The target is a bacterial dTDP-4-dehydrorhamnose 3,5-epimerase, an enzyme of rhamnose biosynthesis. Its binding site lies along exposed β-strands and their neighbouring loops, and the binder is a 125-residue nanobody.

Target sequence: MLVEQSILKDVKIIRPEIYHDERGSFLELFKSSNFKKFGLPSKFVQENQVFSKQGVLRGLHYQLNYPQGKLVRCIIGAIFDVVVDIRKGSPDFAKFTIIEISAENQIAVFIPEGFAHGYIVTSKESLVLYNCTNEYNPEDEYGIIWNDSILNINWGNQSPIISKKDSCLPSLSNQSFLPVY

Starting nanobody: QVQLQESGGGLVQAGGSLRLSCAASGRTKDILVMGWFRKAPGKEREFVAAIALFIDQTYYADSVKGRFAFSRDNAKNTVYLQMNSLKPEDTAVYYCVASYAVYNNIDEPEAYSYWGQGTQVTVSS

Co-folded model of the target and the binder:
């Protein structure tokens, strides 16, 4: 298992070791002892699966009072995974990264607490699997609008498919409920 | 995991032109950004140009806008920098760069994980 830091220091890019033979392949997705050695969470309390069609965009989401770290994988298809530092007072406030994660590259991203998360499906369809360090709390879920003019994220698609809820999220400048660094 | 090989540098008179090439090999399909930086003696590395491959968007430093043009050949995993109207101030080692990730600050050297060995461009007066 190789763990790289992104330019957003607390965001980790995880490259599993993949073992091939004539029958197929094997990889370890989560191993508590390895995650602990790299300073990653060794315990996750909720795991979600998300199936999406091409061009679906989800996010940008976070929880405030019950913050979540997230370990994100794409096990069918491909996505552009987007992570934004929204912690007030952070030296990286409003900085983001875009990383392609896919079934082919097997990259996982660890998203720390205090970051907003979203993604867009770049393949015909996707199956995203992610693990959370805190349970989903719908009364504590907040967000930033995907096309925020300050962030100016280029998702690679001018007409994404977005839920009504996500299309109505506030801009970064209008969001009153941000985590603190 | 990605190797970058620059070519096309050399000696040219002021007002002249050169075309730099950068061939990428290895795990190239996940590259989202390619670009060029330069380093003159006694100066810090300077951003020259970049392309966000997934949207085919180019970016230029102000010092080279209108004189340099970025292009690519997807079939060969190769990017090019056409440098026209060259000035003595353009003298530097030119480095091809690549990243699997896109960041806000595409013009910072820390945004790039992969660096070529460099090719010398010398512009005589």

The site centres on target residues Lys95 to Glu100, flanked by Ile7, Phe80, Glu104 and the Asn154–Gly156 loop. Numbering is sequential along each chain and follows no antibody scheme. All structures and binding effects described here are computed, not measured. Each mutant is made from and compared with the working design, the best one so far.

## Mutant 1: I55T/A111D

I55T/A111D is predicted to be harmful. In the starting design, Ile55 of CDR2 rests against target Asn154, and Ala111 of CDR3 grazes target Ile7. The mutant cannot be placed reliably on the target. A charge beside hydrophobic Ile7 may be costly, but this pair alone cannot separate the two effects.

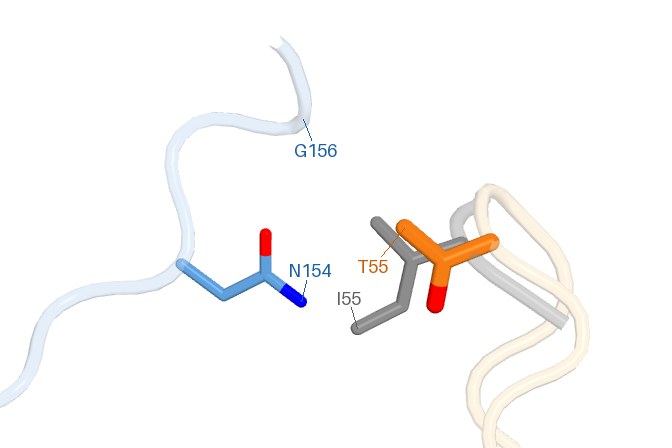
I55T near target Asn154 and Gly156, with the old side chain gray, the new one orange and target residues blue. Each close-up shows one of several predicted models, with close polar atoms joined by dashes; the description keeps to bonds found in a majority of the models.

## Mutant 2: I55L/N104Q

With I55L/N104Q, predicted affinity decreases sharply. Binder Asn104, in CDR3, lies against target Lys95 and Phe96 and hydrogen-bonds to the backbone of Ala94 and Phe96. Glutamine keeps the amide but may carry it too far for these bonds. No dependable complex emerges, and Leu55 could also contribute.

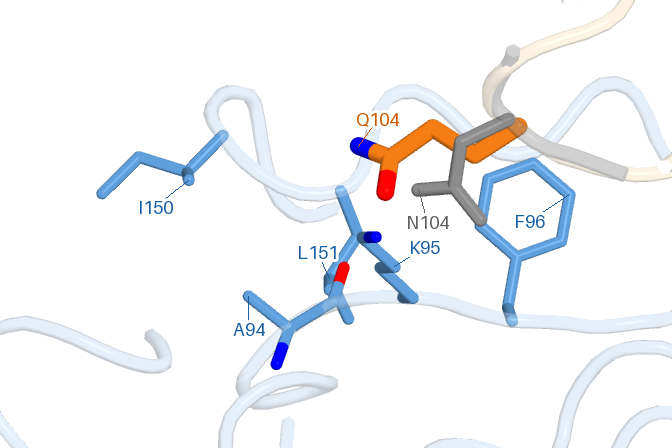
N104Q beside target Ala94, Lys95 and Phe96.

## Mutant 3: Y100F/A101Y/Y103D

The CDR3 replacements Y100F/A101Y/Y103D are predicted to be very harmful. Originally, Tyr100 meets target Arg15, Ala101 meets Ile99, and Tyr103 covers Ser6, Ile7 and Thr97 while hydrogen-bonding to the Ile7 backbone. The new binding mode is uncertain; crowding at 101 and exchanging a ring for a charge at 103 are both plausible causes.

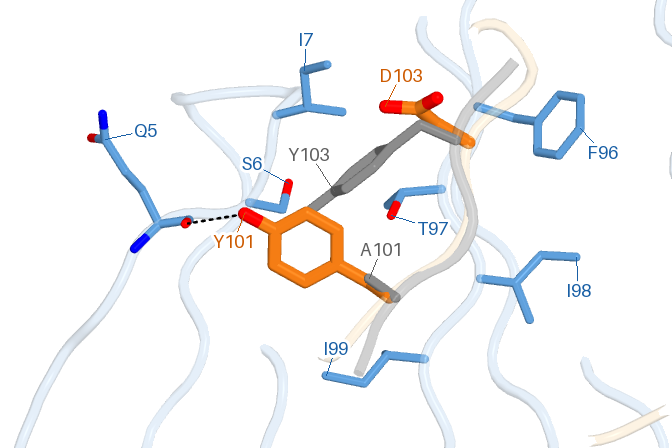
A101Y and Y103D with target Ile7, Thr97 and Ile99.

## Mutant 4: D30Y/A101S/Y103L

Predicted affinity decreases greatly for D30Y/A101S/Y103L. Replacing Asp30 in CDR1 removes a negative charge near target Glu100, but the mutant also makes position 101 polar and loses the ring at 103. Without a credible modelled complex, their shares remain unknown.

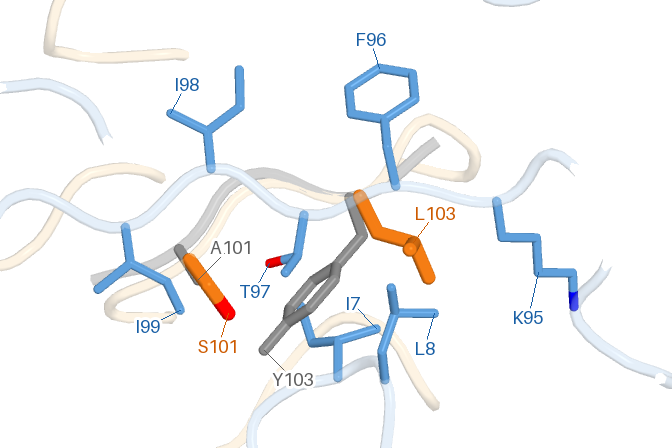
Y103L and A101S with target Ile7, Thr97 and Ile99.

## Mutant 5: K29N/D30Y

The CDR1 pair K29N/D30Y is predicted to be harmful. Lys29 forms a salt bridge with target Glu104, whereas Asn29 makes no lasting contact. Tyr30 gains packing against target Asn105, while binder Tyr100 and Tyr103 lose contact with Arg15 and Ser6, respectively. The lost bridge probably outweighs any relief of repulsion at position 30.

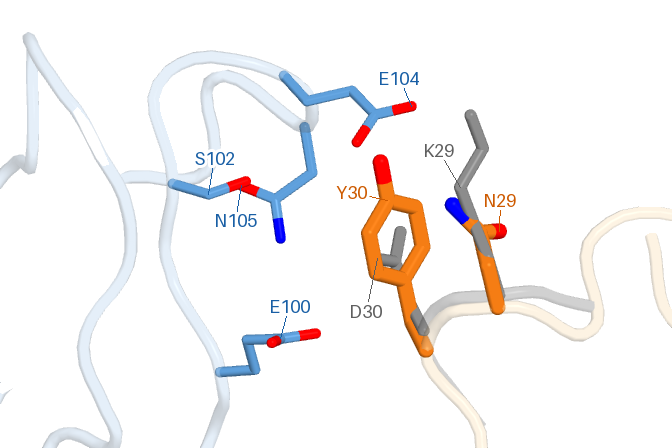
D30Y and K29N near target Glu100, Glu104 and Asn105.

## Mutant 6: V102I/N104A

V102I/N104A causes a large decrease in predicted affinity. Val102 in CDR3 packs against target Ile98 and pairs with it backbone to backbone, as neighbouring β-strands do. Isoleucine adds bulk there, while alanine removes the polar side chain at 104. Either could unsettle the loop, which no longer docks convincingly.

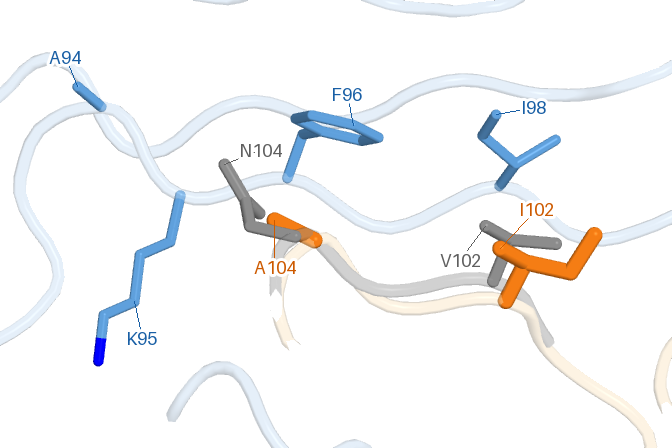
N104A and V102I along target Ala94, Lys95, Phe96 and Ile98.

## Mutant 7: I55T

On its own, I55T is predicted to be helpful. Thr55 only brushes target Asn154 and Gly156, though a smaller, polar residue may suit this loop better than isoleucine. Elsewhere, binder Asp30 gains a salt bridge with Arg15, and Tyr100 leaves Arg15 to contact Ile13 and hydrogen-bond with Glu4. The result points to A111D as the liability in mutant 1. I55T enters the working design.

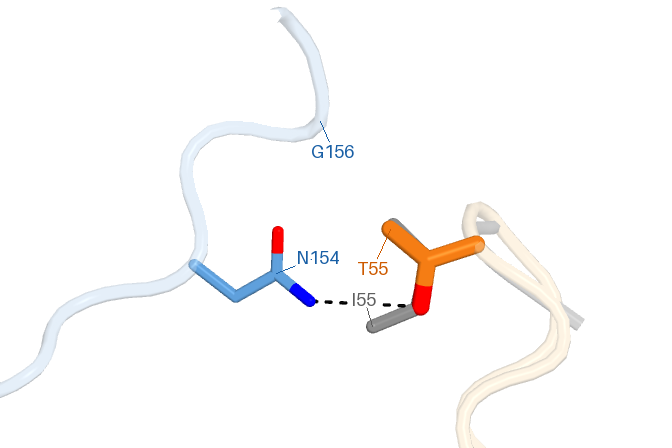
I55T beside target Asn154 and Gly156.

## Mutant 8: N104V

The single replacement N104V is predicted to be very harmful and leaves no trustworthy complex. Valine branches close to the main chain and has no side-chain hydrogen-bonding group, so it probably fits poorly where asparagine meets the backbone of target Ala94 and Phe96.

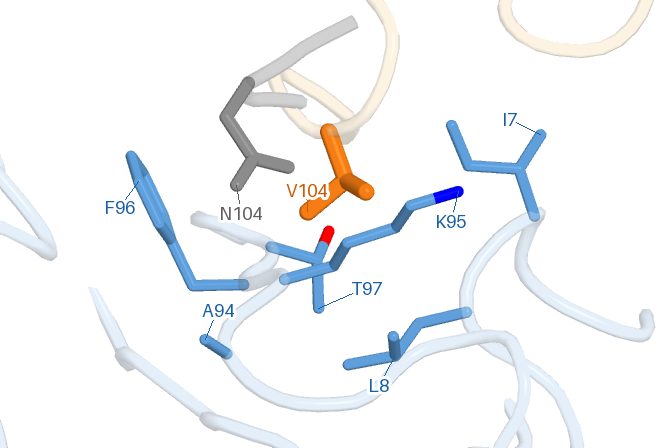
N104V facing target Ala94, Lys95 and Phe96.

## Mutant 9: F54W/T55L/Q57S

For the CDR2 replacements F54W/T55L/Q57S, predicted affinity decreases steeply. Phe54 sits against target Phe80, Asn154 and Gly156, with Thr55 alongside, while Gln57 has no stable contact. Enlarging both 54 and 55 may overfill this corner, although the mutant's placement is too uncertain to show it.

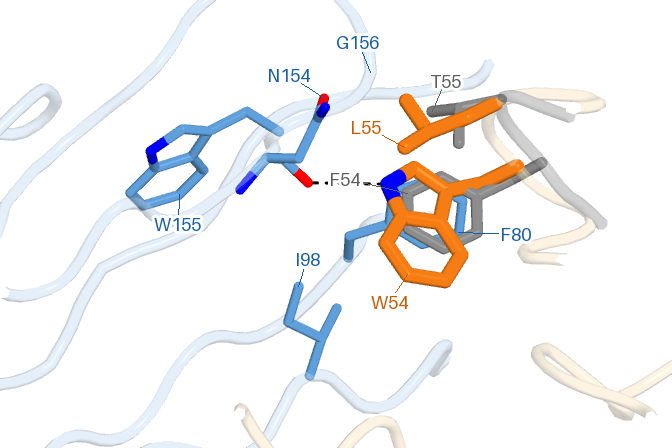
F54W and T55L near target Phe80, Asn154 and Gly156.

## Mutant 10: A52L/F54Y

A52L/F54Y increases predicted affinity. Leu52 in CDR2 reaches target Asn154, which alanine does not. Tyr54 keeps the phenylalanine's packing and adds a hydrogen bond to the Asn154 backbone, presumably through its hydroxyl. Binder Leu32 gains contact with Phe80 and Ile98, and Asp30 with target Asn105, although the Asp30–Arg15 bridge and Tyr100's contacts with Glu4 and Ile13 disappear. Either replacement could drive the gain, and both are kept.

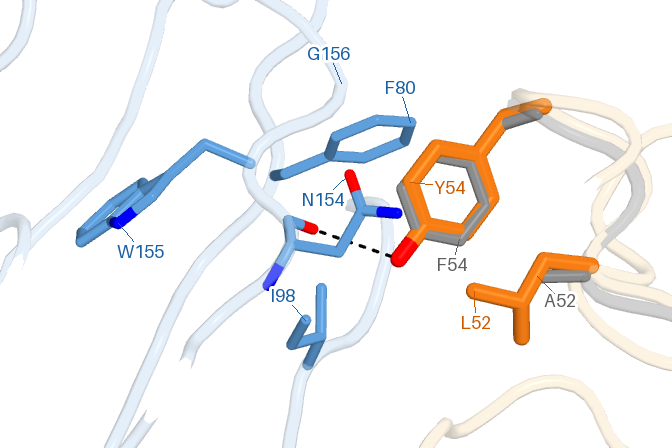
F54Y and A52L with target Phe80, Ile98, Asn154 and Gly156.

## Mutant 11: Y100K/N105D/E108K

In CDR3, Y100K/N105D/E108K is predicted to be helpful. Binder Asp105 turns a glancing contact with target Lys95 into a salt bridge. Lys100 trades tyrosine's packing on Arg15 for light contact with target Ile98, Ile99 and Glu100, and Lys108 puts a like charge near Lys95. Binder Thr55 now hydrogen-bonds to Asn154 and Asn104 pairs its backbone with Phe96, while Asp30 leaves target Asn105. The bridge is a plausible source of the gain, but is not isolated. All three replacements join the working design.

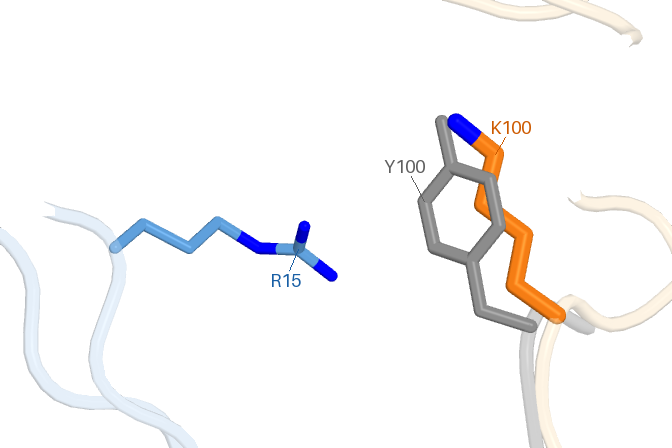
Y100K with target Arg15.

## Mutant 12: L32G/D105W

Predicted affinity decreases substantially with L32G/D105W. Leu32 in CDR1 covers the hydrophobic target residues Phe80, Ile98 and Ile99, and glycine gives up this contact. Trp105 lies against Ile7, Leu8 and Lys95 but cannot form the salt bridge. The nanobody shifts, pulling Leu52 off Asn154. New salt bridges from binder Asp30 to Arg15 and Lys100 to Glu4 apparently fail to compensate.

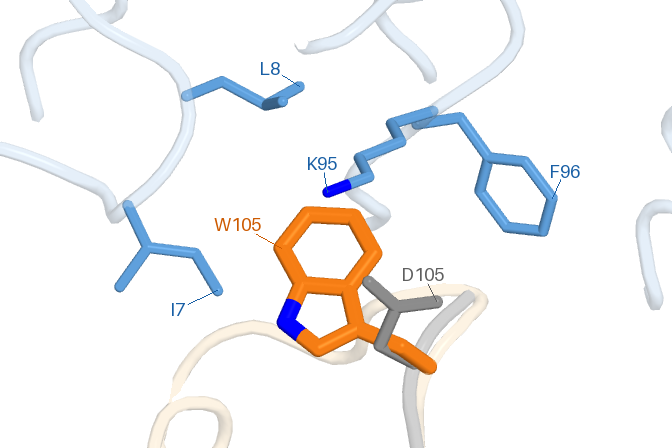
D105W against target Ile7, Leu8 and Lys95.

## Mutant 13: D30G/N104S

The pair D30G/N104S is predicted to be helpful. Gly30 makes no persistent contact but removes the negative charge near target Glu100. Ser104 preserves asparagine's packing on Lys95 and Phe96 and its hydrogen bonds to the Phe96 backbone, and binder Asp105 now also packs against Lys95. Reduced repulsion, a closer fit or both may explain the gain. This mutant becomes the working design.

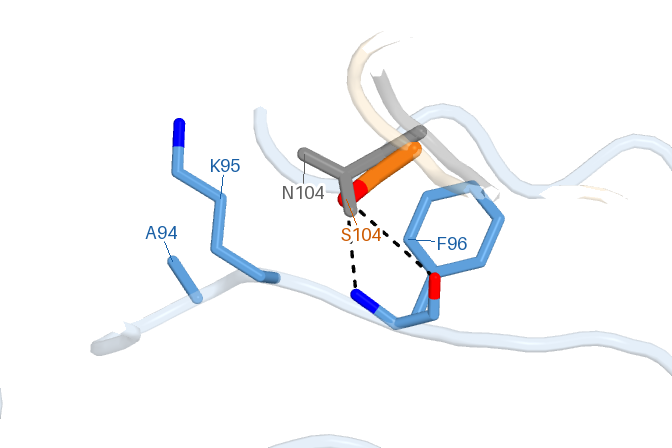
N104S beside target Ala94, Lys95 and Phe96.

## Mutant 14: S104R/D105N

S104R/D105N brings a large decrease in predicted affinity. Arg104 still touches target Phe96 but loses the hydrogen bonds to it and the packing on Lys95. Neutral binder Asn105 loses the salt bridge to Lys95. Since earlier designs dock with asparagine at 105, the long, positive arginine probably accounts for part of the damage.

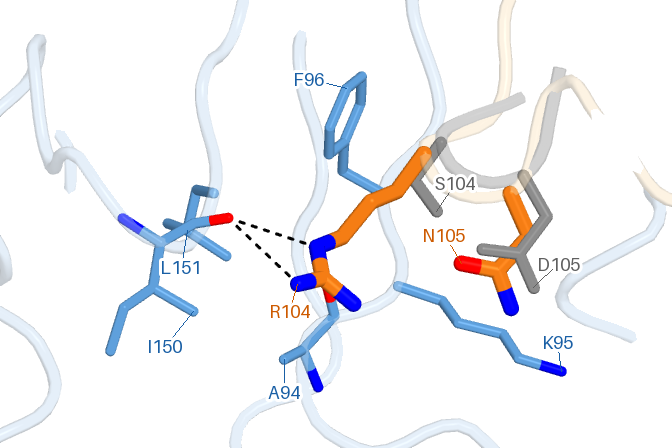
S104R and D105N near target Ala94, Lys95 and Phe96.

## Mutant 15: Y103L

Y103L alone is predicted to be harmful. In the working design, Tyr103 spans target Ile7 and Lys95; leucine keeps Ile7 but meets Thr97 in place of Lys95. A broad aromatic ring seems to cover this surface better, consistent with mutants 3 and 4.

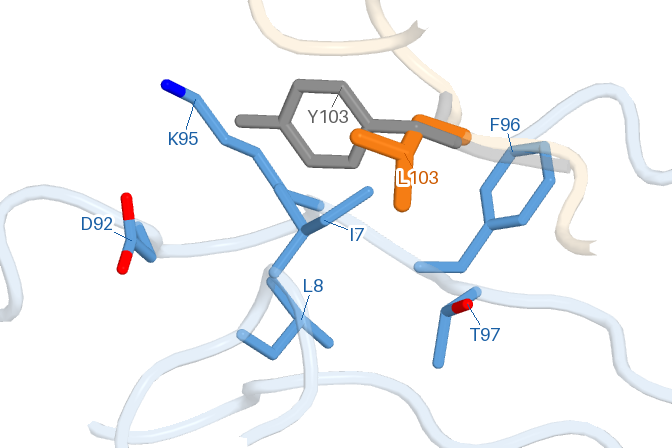
Y103L among target Ile7, Lys95 and Thr97.

## Mutant 16: S104L

With S104L, predicted affinity decreases drastically, and the nanobody has no reliable position on the target. Leucine replaces a small hydroxyl-bearing side chain with a bulky nonpolar one, which probably obstructs the close approach to the backbone of target Phe96.

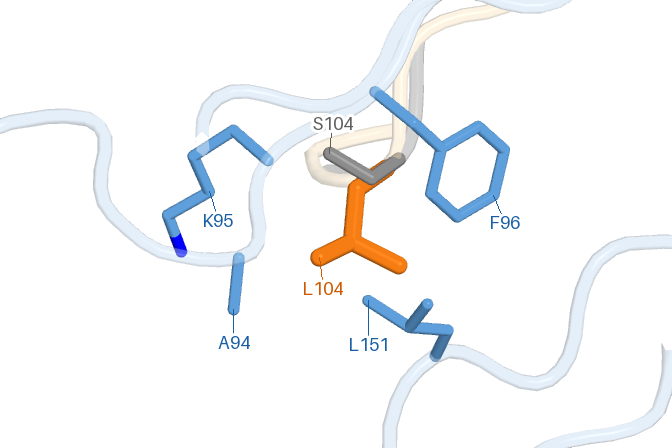
S104L, laid onto the working design's pose, near target Ala94, Lys95 and Phe96.

## Mutant 17: S104I/D105P/E110P

The CDR3 replacements S104I/D105P/E110P are predicted to be very harmful. Ile104 retains backbone pairing with target Phe96 but loses serine's additional hydrogen bond and its contact with Lys95. Pro105 touches Lys95 without a salt bridge, and Pro110 only skims Ile7, where glutamate packs. Binder Tyr103 also leaves Lys95. The lost polar bonds offer a likely explanation, and the prolines may strain the loop as well.

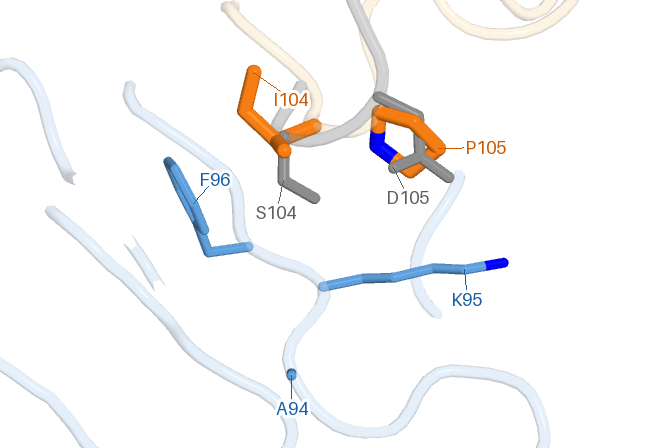
S104I and D105P with target Ala94, Lys95 and Phe96.

## The final design

The best design overall is mutant 13, which carries D30G/A52L/F54Y/I55T/Y100K/N104S/N105D/E108K. Its predicted affinity is far higher than that of the starting nanobody, and its interface is modelled with confidence.

Final nanobody: QVQLQESGGGLVQAGGSLRLSCAASGRTKGILVMGWFRKAPGKEREFVAAILLYTDQTYYADSVKGRFAFSRDNAKNTVYLQMNSLKPEDTAVYYCVASKAVYSDIDKPEAYSYWGQGTQVTVSS

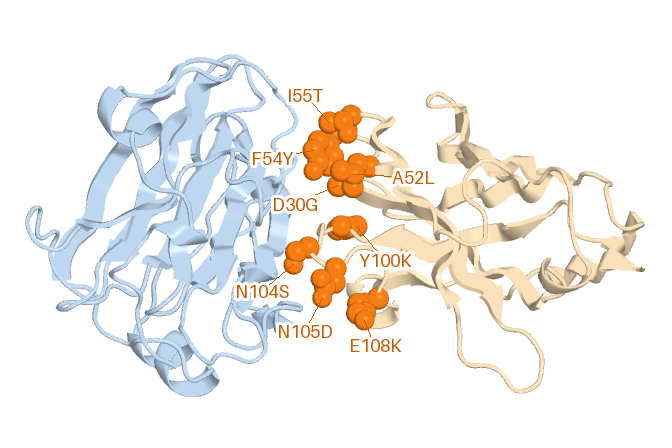
The final complex, with the target pale blue, the binder pale orange and side chains that differ from the start shown as orange spheres.

The predictions favor a CDR3 that runs closely along the target strand, pairing the backbone of Val102 with Ile98 and that of Ser104 with Phe96. Binder position 104 appears to need a small polar side chain, serine or asparagine. Beside it, the preferred arrangement is an aromatic ring at 103 over Ile7 and Lys95, an aspartate at 105 bridging to Lys95, and Glu110 resting on Ile7.

In the other loops, the predictions favor Leu32 on the target's hydrophobic Phe80 and Ile98, and a positive Lys29 opposite target Glu104. The Asn154–Gly156 loop is best served by Leu52 for packing, with Tyr54 and Thr55 adding hydrogen bonds. Several of these preferences rest on replacements made together.

The clearest things to avoid are long or hydrophobic side chains at binder position 104 and loss of the ring at 103. More tentatively, the predictions argue against extra bulk at 54 and 55, an acid at 111, and giving up Leu32 or the salt bridges from positions 29 and 105.